Student: The target is a bacterial TfoX C-terminal domain-containing protein.

Its sequence is: MELTDLPNIGPKLAENLCRVGVTTPEQLRELGAQESFLRIRAQVDPTACFHQLTALAGAEDGIPKKALSQEKKAALRTFFDSL

The starting nanobody, numbered sequentially along its chain, is: QVKLEESGGGLVQAGRSLRLSCAASEHFSRVNLVGWFRQAPGKERESVAVILIGSGFISYADSVKGRFTISRDNAKKTLYLQMNSLKPEDTAVYYCAAVNTGRDASVSWGQGTQVTVSS

Tutor: All the structures and binding effects discussed here are computed predictions rather than experimental measurements.

Student: What happens on changing the binder's threonine 101 to leucine, in CDR3?

Tutor: The variant scores above the start and becomes the working design. Thr101 hydrogen-bonds to the target's Gln34 and Lys72 and rests against Ala75 and Leu76. Leucine gives up the side-chain bond to Gln34 but lies against that residue, keeps Ala75 and Leu76, and reaches Phe79. A larger nonpolar side chain probably suits this mostly hydrophobic patch. The binder's Asn32 also settles against Gln34.

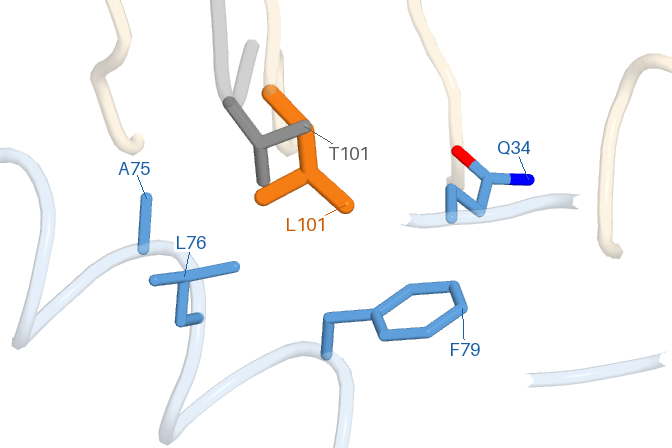
Threonine 101 to leucine, with the old side chain gray, the new one orange and the target's Gln34, Ala75, Leu76 and Phe79 blue. Each close-up shows one of several predicted models, with close polar atoms joined by dashes; some don't hold up in repeat predictions, and the text doesn't count them.

Student: And asparagine 32 to arginine, in CDR1?

Tutor: It scores below the working design, so Asn32 stays. The short amide hydrogen-bonds to the target's Gln34, whereas arginine only grazes it. Losing that bond is the likely cost.

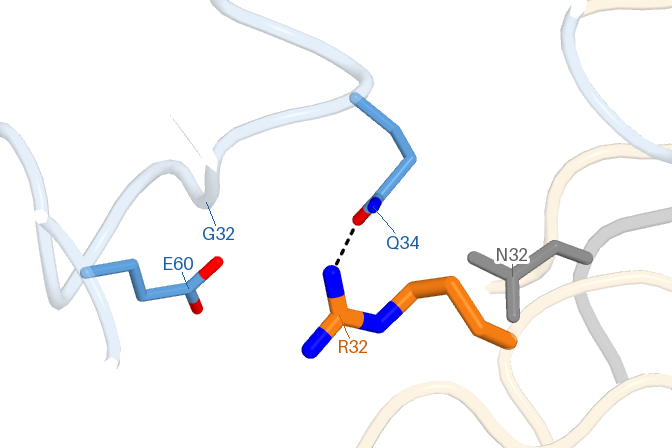
Asparagine 32 to arginine, with the target's Gly32, Gln34 and Glu60.

Student: What about leucine 101 to asparagine?

Tutor: That falls far below the working design, and the binder can no longer be placed reliably. Asparagine is close to leucine in size but polar, so it presumably makes a poor substitute against the target's Ala75, Leu76 and Phe79.

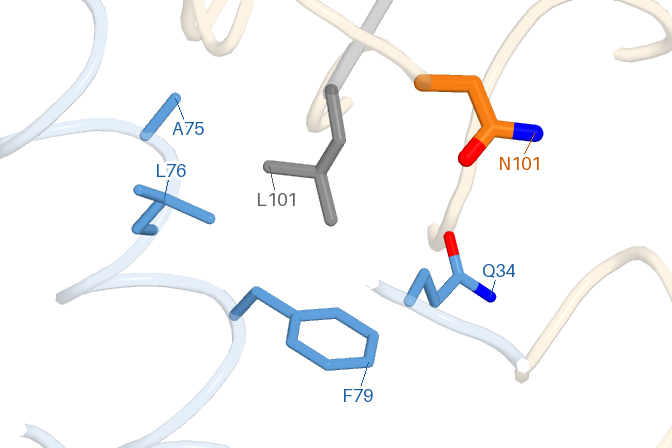
Leucine 101 to asparagine, laid onto the earlier pose, with the target's Gln34, Ala75, Leu76 and Phe79.

Student: How does leucine 33 to isoleucine fare, in CDR1?

Tutor: It scores below the working design. Both residues meet the target's Phe79, but with isoleucine the binder's Leu101 loses Phe79 and Asn32 no longer lies snugly against Gln34. Branching nearer the backbone may disturb these neighbors.

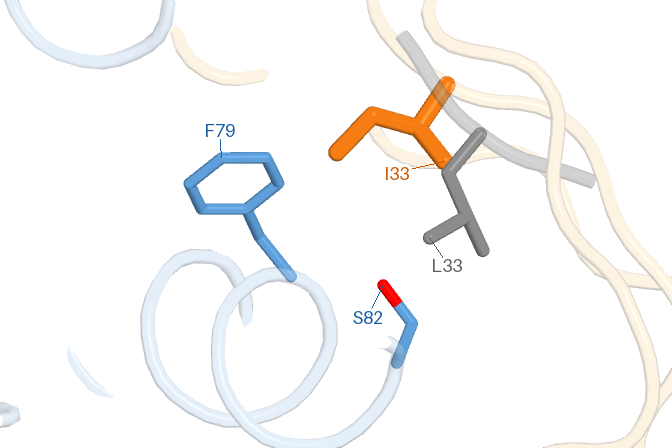
Leucine 33 to isoleucine, with the target's Phe79 and Ser82.

Student: And valine 31 to isoleucine, in the same loop?

Tutor: This one scores above the working design and takes its place. Neither residue has a consistent contact with the target, and Asn32 loses its snug fit against the target's Gln34 while keeping the hydrogen bond. The contacts don't explain the gain, which might come from within the loop.

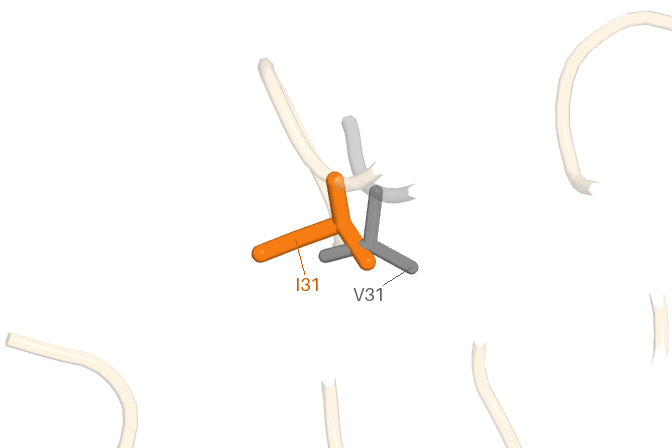
Valine 31 to isoleucine, with no target residue near enough to draw.

Student: What of leucine 101 to glutamate together with valine 107 to asparagine?

Tutor: The pair lands far below the working design, with no dependable binding arrangement. Leu101 covers the target's hydrophobic patch, and Val107, also in CDR3, touches Ala75. Burying a charge and an amide there is probably costly, though their shares can't be separated.

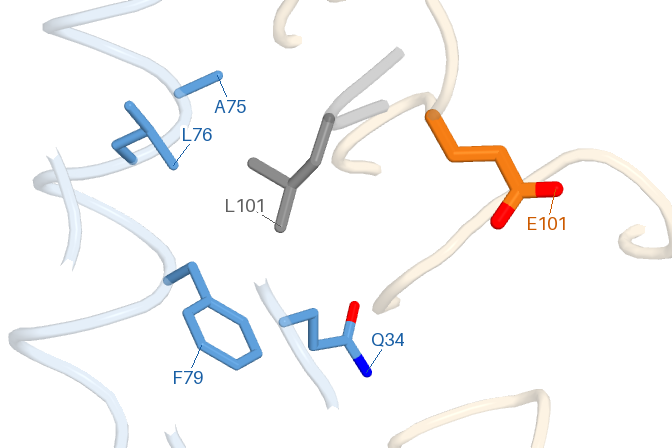
Leucine 101 to glutamate, laid onto the earlier pose, with the target's Gln34, Ala75, Leu76 and Phe79.

Student: What does arginine 103 to glycine do, in CDR3?

Tutor: It drops the design far below the working one. Arginine lies against the target's Asp61, where its positive charge should be welcome, and glycine makes no lasting contact. The binder's Val107 gains the target's Thr78, but Asn32 loses its bond to Gln34, so the effect seems to spread beyond one loop.

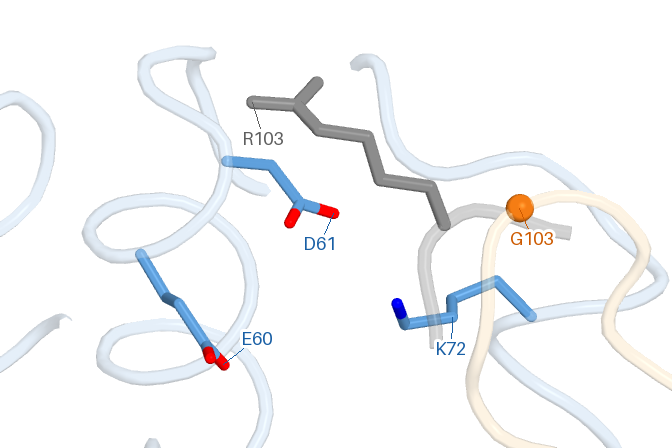
Arginine 103 to glycine, with the target's Glu60, Asp61 and Lys72.

Student: How about leucine 52 to phenylalanine in CDR2, with asparagine 100 to proline in CDR3?

Tutor: Together they score far below the working design, and the binder's placement becomes uncertain. Leu52 sits against the target's Phe79, while Asn100 only brushes Ala75. The ring could crowd the interface, or proline could distort the backbone beside Leu101.

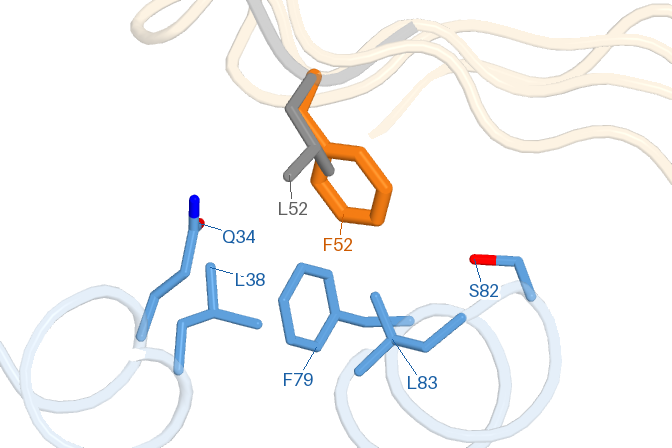
Leucine 52 to phenylalanine, laid onto the earlier pose, with the target's Gln34, Leu38, Phe79, Ser82 and Leu83.

Student: And leucine 52 to serine with valine 99 to tryptophan?

Tutor: This variant is also far below the working design, without a trustworthy modelled complex. Serine removes nonpolar surface next to the target's Phe79, and tryptophan adds bulk where CDR3's Val99 fits against Ala75 and Thr78. Either could be responsible.

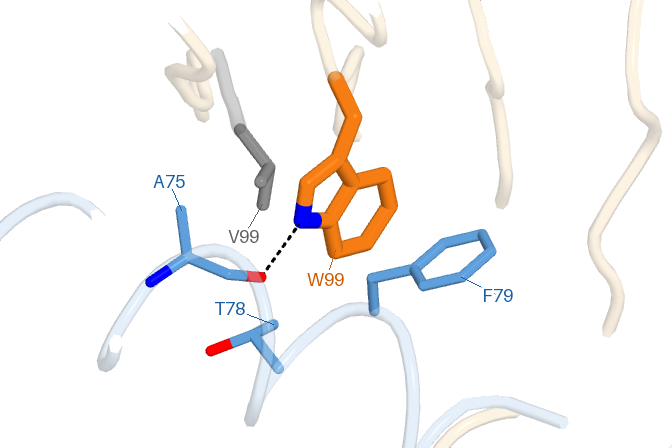
Valine 99 to tryptophan, with the target's Ala75, Thr78 and Phe79.

Student: What about asparagine 100 to valine?

Tutor: It scores below the working design. Both side chains only skim the target's Ala75. The binder's Val107 and Trp109 gain contact with Thr78, but Leu101 loses its backbone hydrogen bond to Lys72. Asn100 may help shape the loop for that bond.

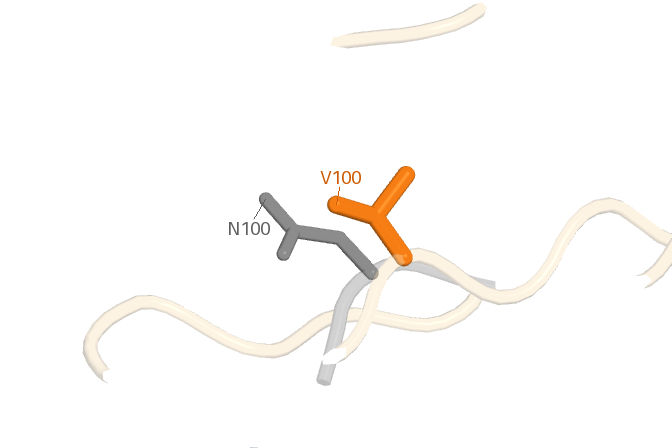
Asparagine 100 to valine, with no target residue near enough to draw.

Student: And glycine 102 to glutamine, in CDR3?

Tutor: The result is below the working design. The backbone hydrogen bond to the target's Lys72 is there with either residue, so the contacts leave the drop unexplained. The loop may favor a backbone shape that glycine adopts more easily.

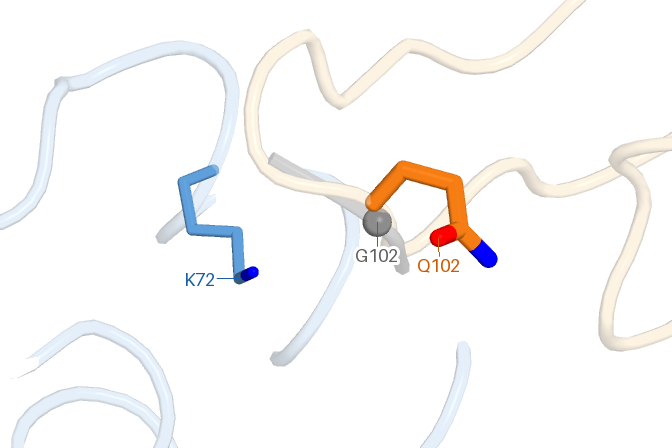
Glycine 102 to glutamine, with the target's Lys72.

Student: How does serine 106 to threonine come out, further along CDR3?

Tutor: It scores far below the working design, although it adds only a methyl group. Both residues hardly reach the target's Ala75, and the binder's Leu52 even gains contact with Leu38. The interface offers no explanation; perhaps the loop has little room for a branched residue here.

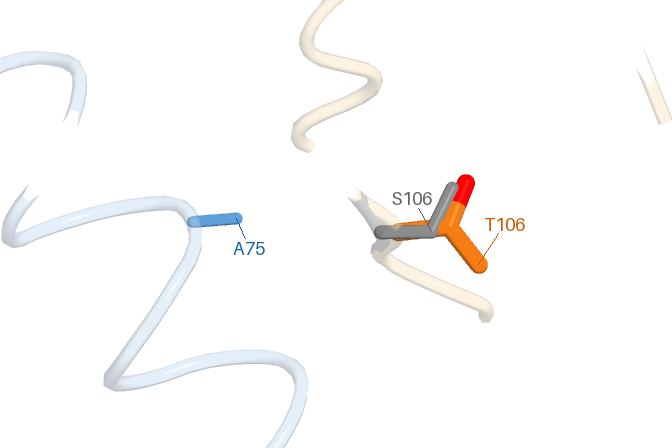
Serine 106 to threonine, with the target's Ala75.

Student: What happens with asparagine 32 to histidine?

Tutor: The variant comes in below the working design. Histidine can form hydrogen bonds, yet like arginine it loses the one to the target's Gln34 and keeps only a faint contact. Asparagine's length and geometry seem to matter.

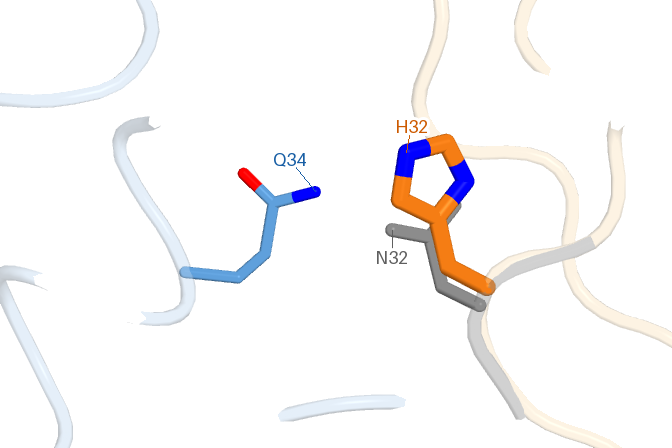
Asparagine 32 to histidine, with the target's Gln34.

Student: And asparagine 32 to isoleucine with serine 106 to threonine?

Tutor: They score far below the working design, and no reliable arrangement emerges. Isoleucine's side chain cannot hydrogen-bond to the target's Gln34, but Thr106 causes a large drop by itself, so isoleucine's part is unclear.

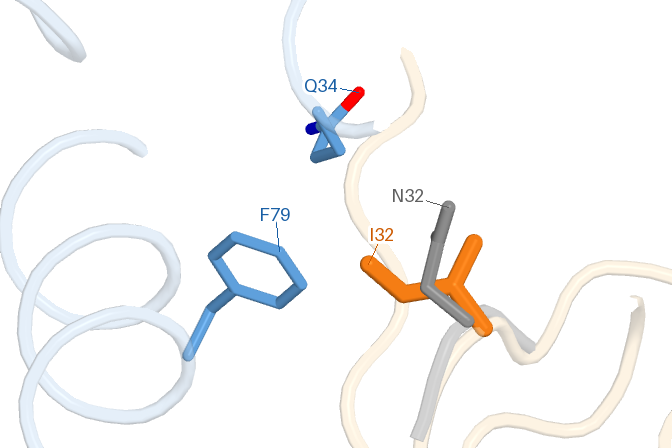
Asparagine 32 to isoleucine, with the target's Gln34 and Phe79.

Student: What about glycine 102 to glutamate?

Tutor: That sits far below the working design. A negative charge near the target's Lys72 might look attractive, but the contact remains the same backbone hydrogen bond. The larger drop than with glutamine suggests that the charge is unwelcome, possibly because the target's Glu60 and Asp61 lie near this loop.

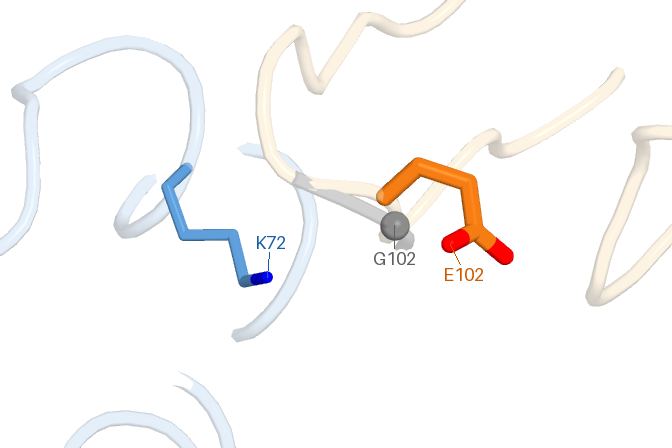
Glycine 102 to glutamate, with the target's Lys72.

Student: How do leucine 52 to tryptophan and valine 107 to isoleucine fare together?

Tutor: They score far below the working design and leave the binder's position in doubt. Both enlarge a nonpolar residue, one facing the target's Phe79 and the other Ala75, so crowding is plausible. Neither replacement appears alone, so neither can be singled out.

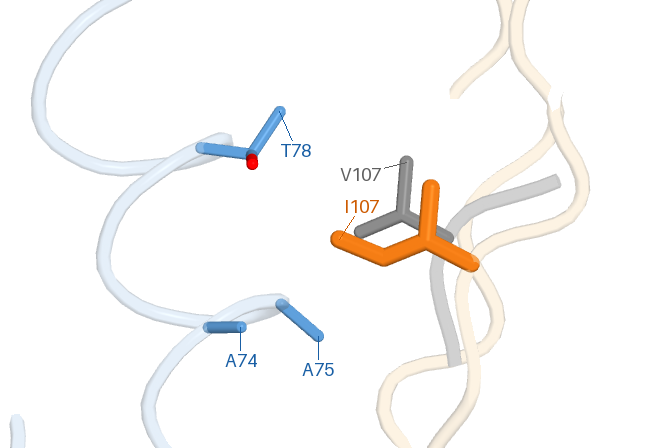
Valine 107 to isoleucine, with the target's Ala74, Ala75 and Thr78.

Student: And phenylalanine 57 to threonine with serine 59 to methionine, both in CDR2?

Tutor: This pair scores above the working design, and both replacements are carried forward. Position 57 has no persistent target contact either way. Ser59 just grazes the target's Ser82 and Leu83, whereas the longer, nonpolar methionine rests against Leu83. The framework's Trp109 also gains Thr78. The added hydrophobic contact may help, but the credit belongs to the pair.

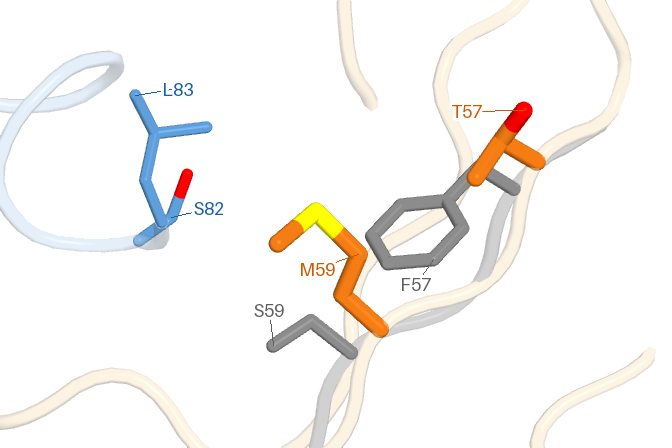
Serine 59 to methionine and phenylalanine 57 to threonine, with the target's Ser82 and Leu83.

Student: What of arginine 103 to histidine with valine 107 to arginine?

Tutor: The combination scores below the working design. Arg103 lies against the target's Asp61 and hydrogen-bonds to its backbone, while histidine only brushes Lys72. Arg107 keeps valine's contacts with Ala75 and Thr78, adds Ala74, and hydrogen-bonds to Glu71 and Thr78, though the binder's Trp109 loses Thr78. The new contacts apparently don't make up for the lost ones.

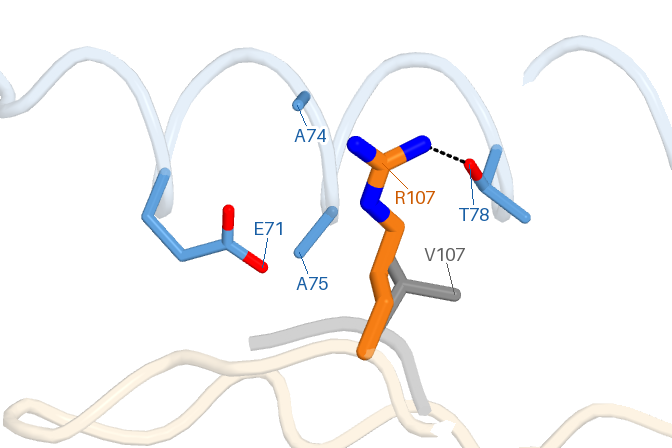
Valine 107 to arginine, with the target's Glu71, Ala74, Ala75 and Thr78.

Student: And glycine 102 to tyrosine with serine 106 to glycine?

Tutor: This scores about level with the working design, which stays as it is. Tyr102 loses the backbone hydrogen bond to the target's Lys72, and Gly106 only skims Glu71 and Ala75. So neither Gly102 nor its bond is indispensable. A glycine at 106 might give the loop compensating freedom, but that is conjecture.

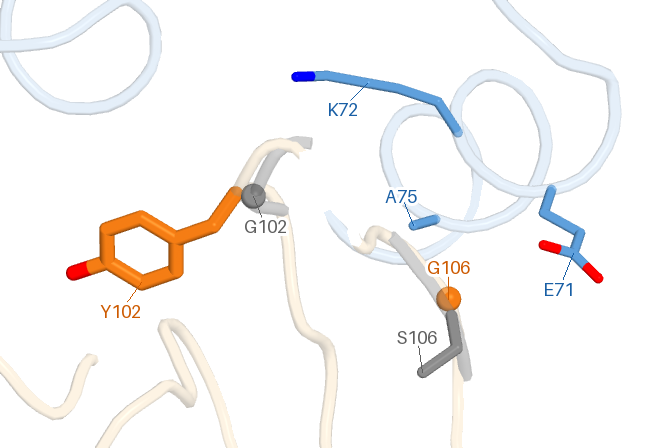
Glycine 102 to tyrosine and serine 106 to glycine, with the target's Glu71, Lys72 and Ala75.

Student: Which design is best overall?

Tutor: The one combining valine 31 to isoleucine, phenylalanine 57 to threonine, serine 59 to methionine and threonine 101 to leucine. It scores far above the start, and its interface is predicted with confidence.

Its sequence is: QVKLEESGGGLVQAGRSLRLSCAASEHFSRINLVGWFRQAPGKERESVAVILIGSGTIMYADSVKGRFTISRDNAKKTLYLQMNSLKPEDTAVYYCAAVNLGRDASVSWGQGTQVTVSS

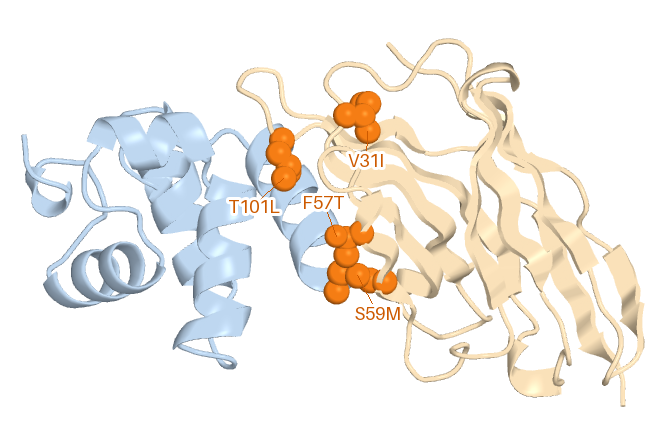
The final complex, with the target pale blue, the binder pale orange and the side chains that differ from the start as orange spheres.

Student: What does this target want from a binder?

Tutor: The predictions favor nonpolar side chains of moderate size along the target's helix from Lys72 to Ser82. The binder's Leu101 covers Ala75, Leu76 and Phe79, Leu33 also meets Phe79, and Val99 and Val107 lie against Ala75 and Thr78. The framework's Phe37, Ser47 and Trp109, with CDR2's Val50, cover Thr78 and Ser82. Met59, favored together with Thr57, extends the contact to Leu83.

Around that core, they favor a short amide at binder position 32 for the target's Gln34, arginine at 103 for Asp61, and backbone hydrogen bonds from 101 and 102 to Lys72. Ile31, Asn100 and Ser106 are worth keeping despite little or no target contact.

They disfavor polar residues at 101, isoleucine at 33, arginine or histidine at 32, glutamine and especially glutamate at 102, and threonine at 106. Every variant that replaces Leu52 or Val99 scores far lower, though each has a second replacement, so both positions call for caution.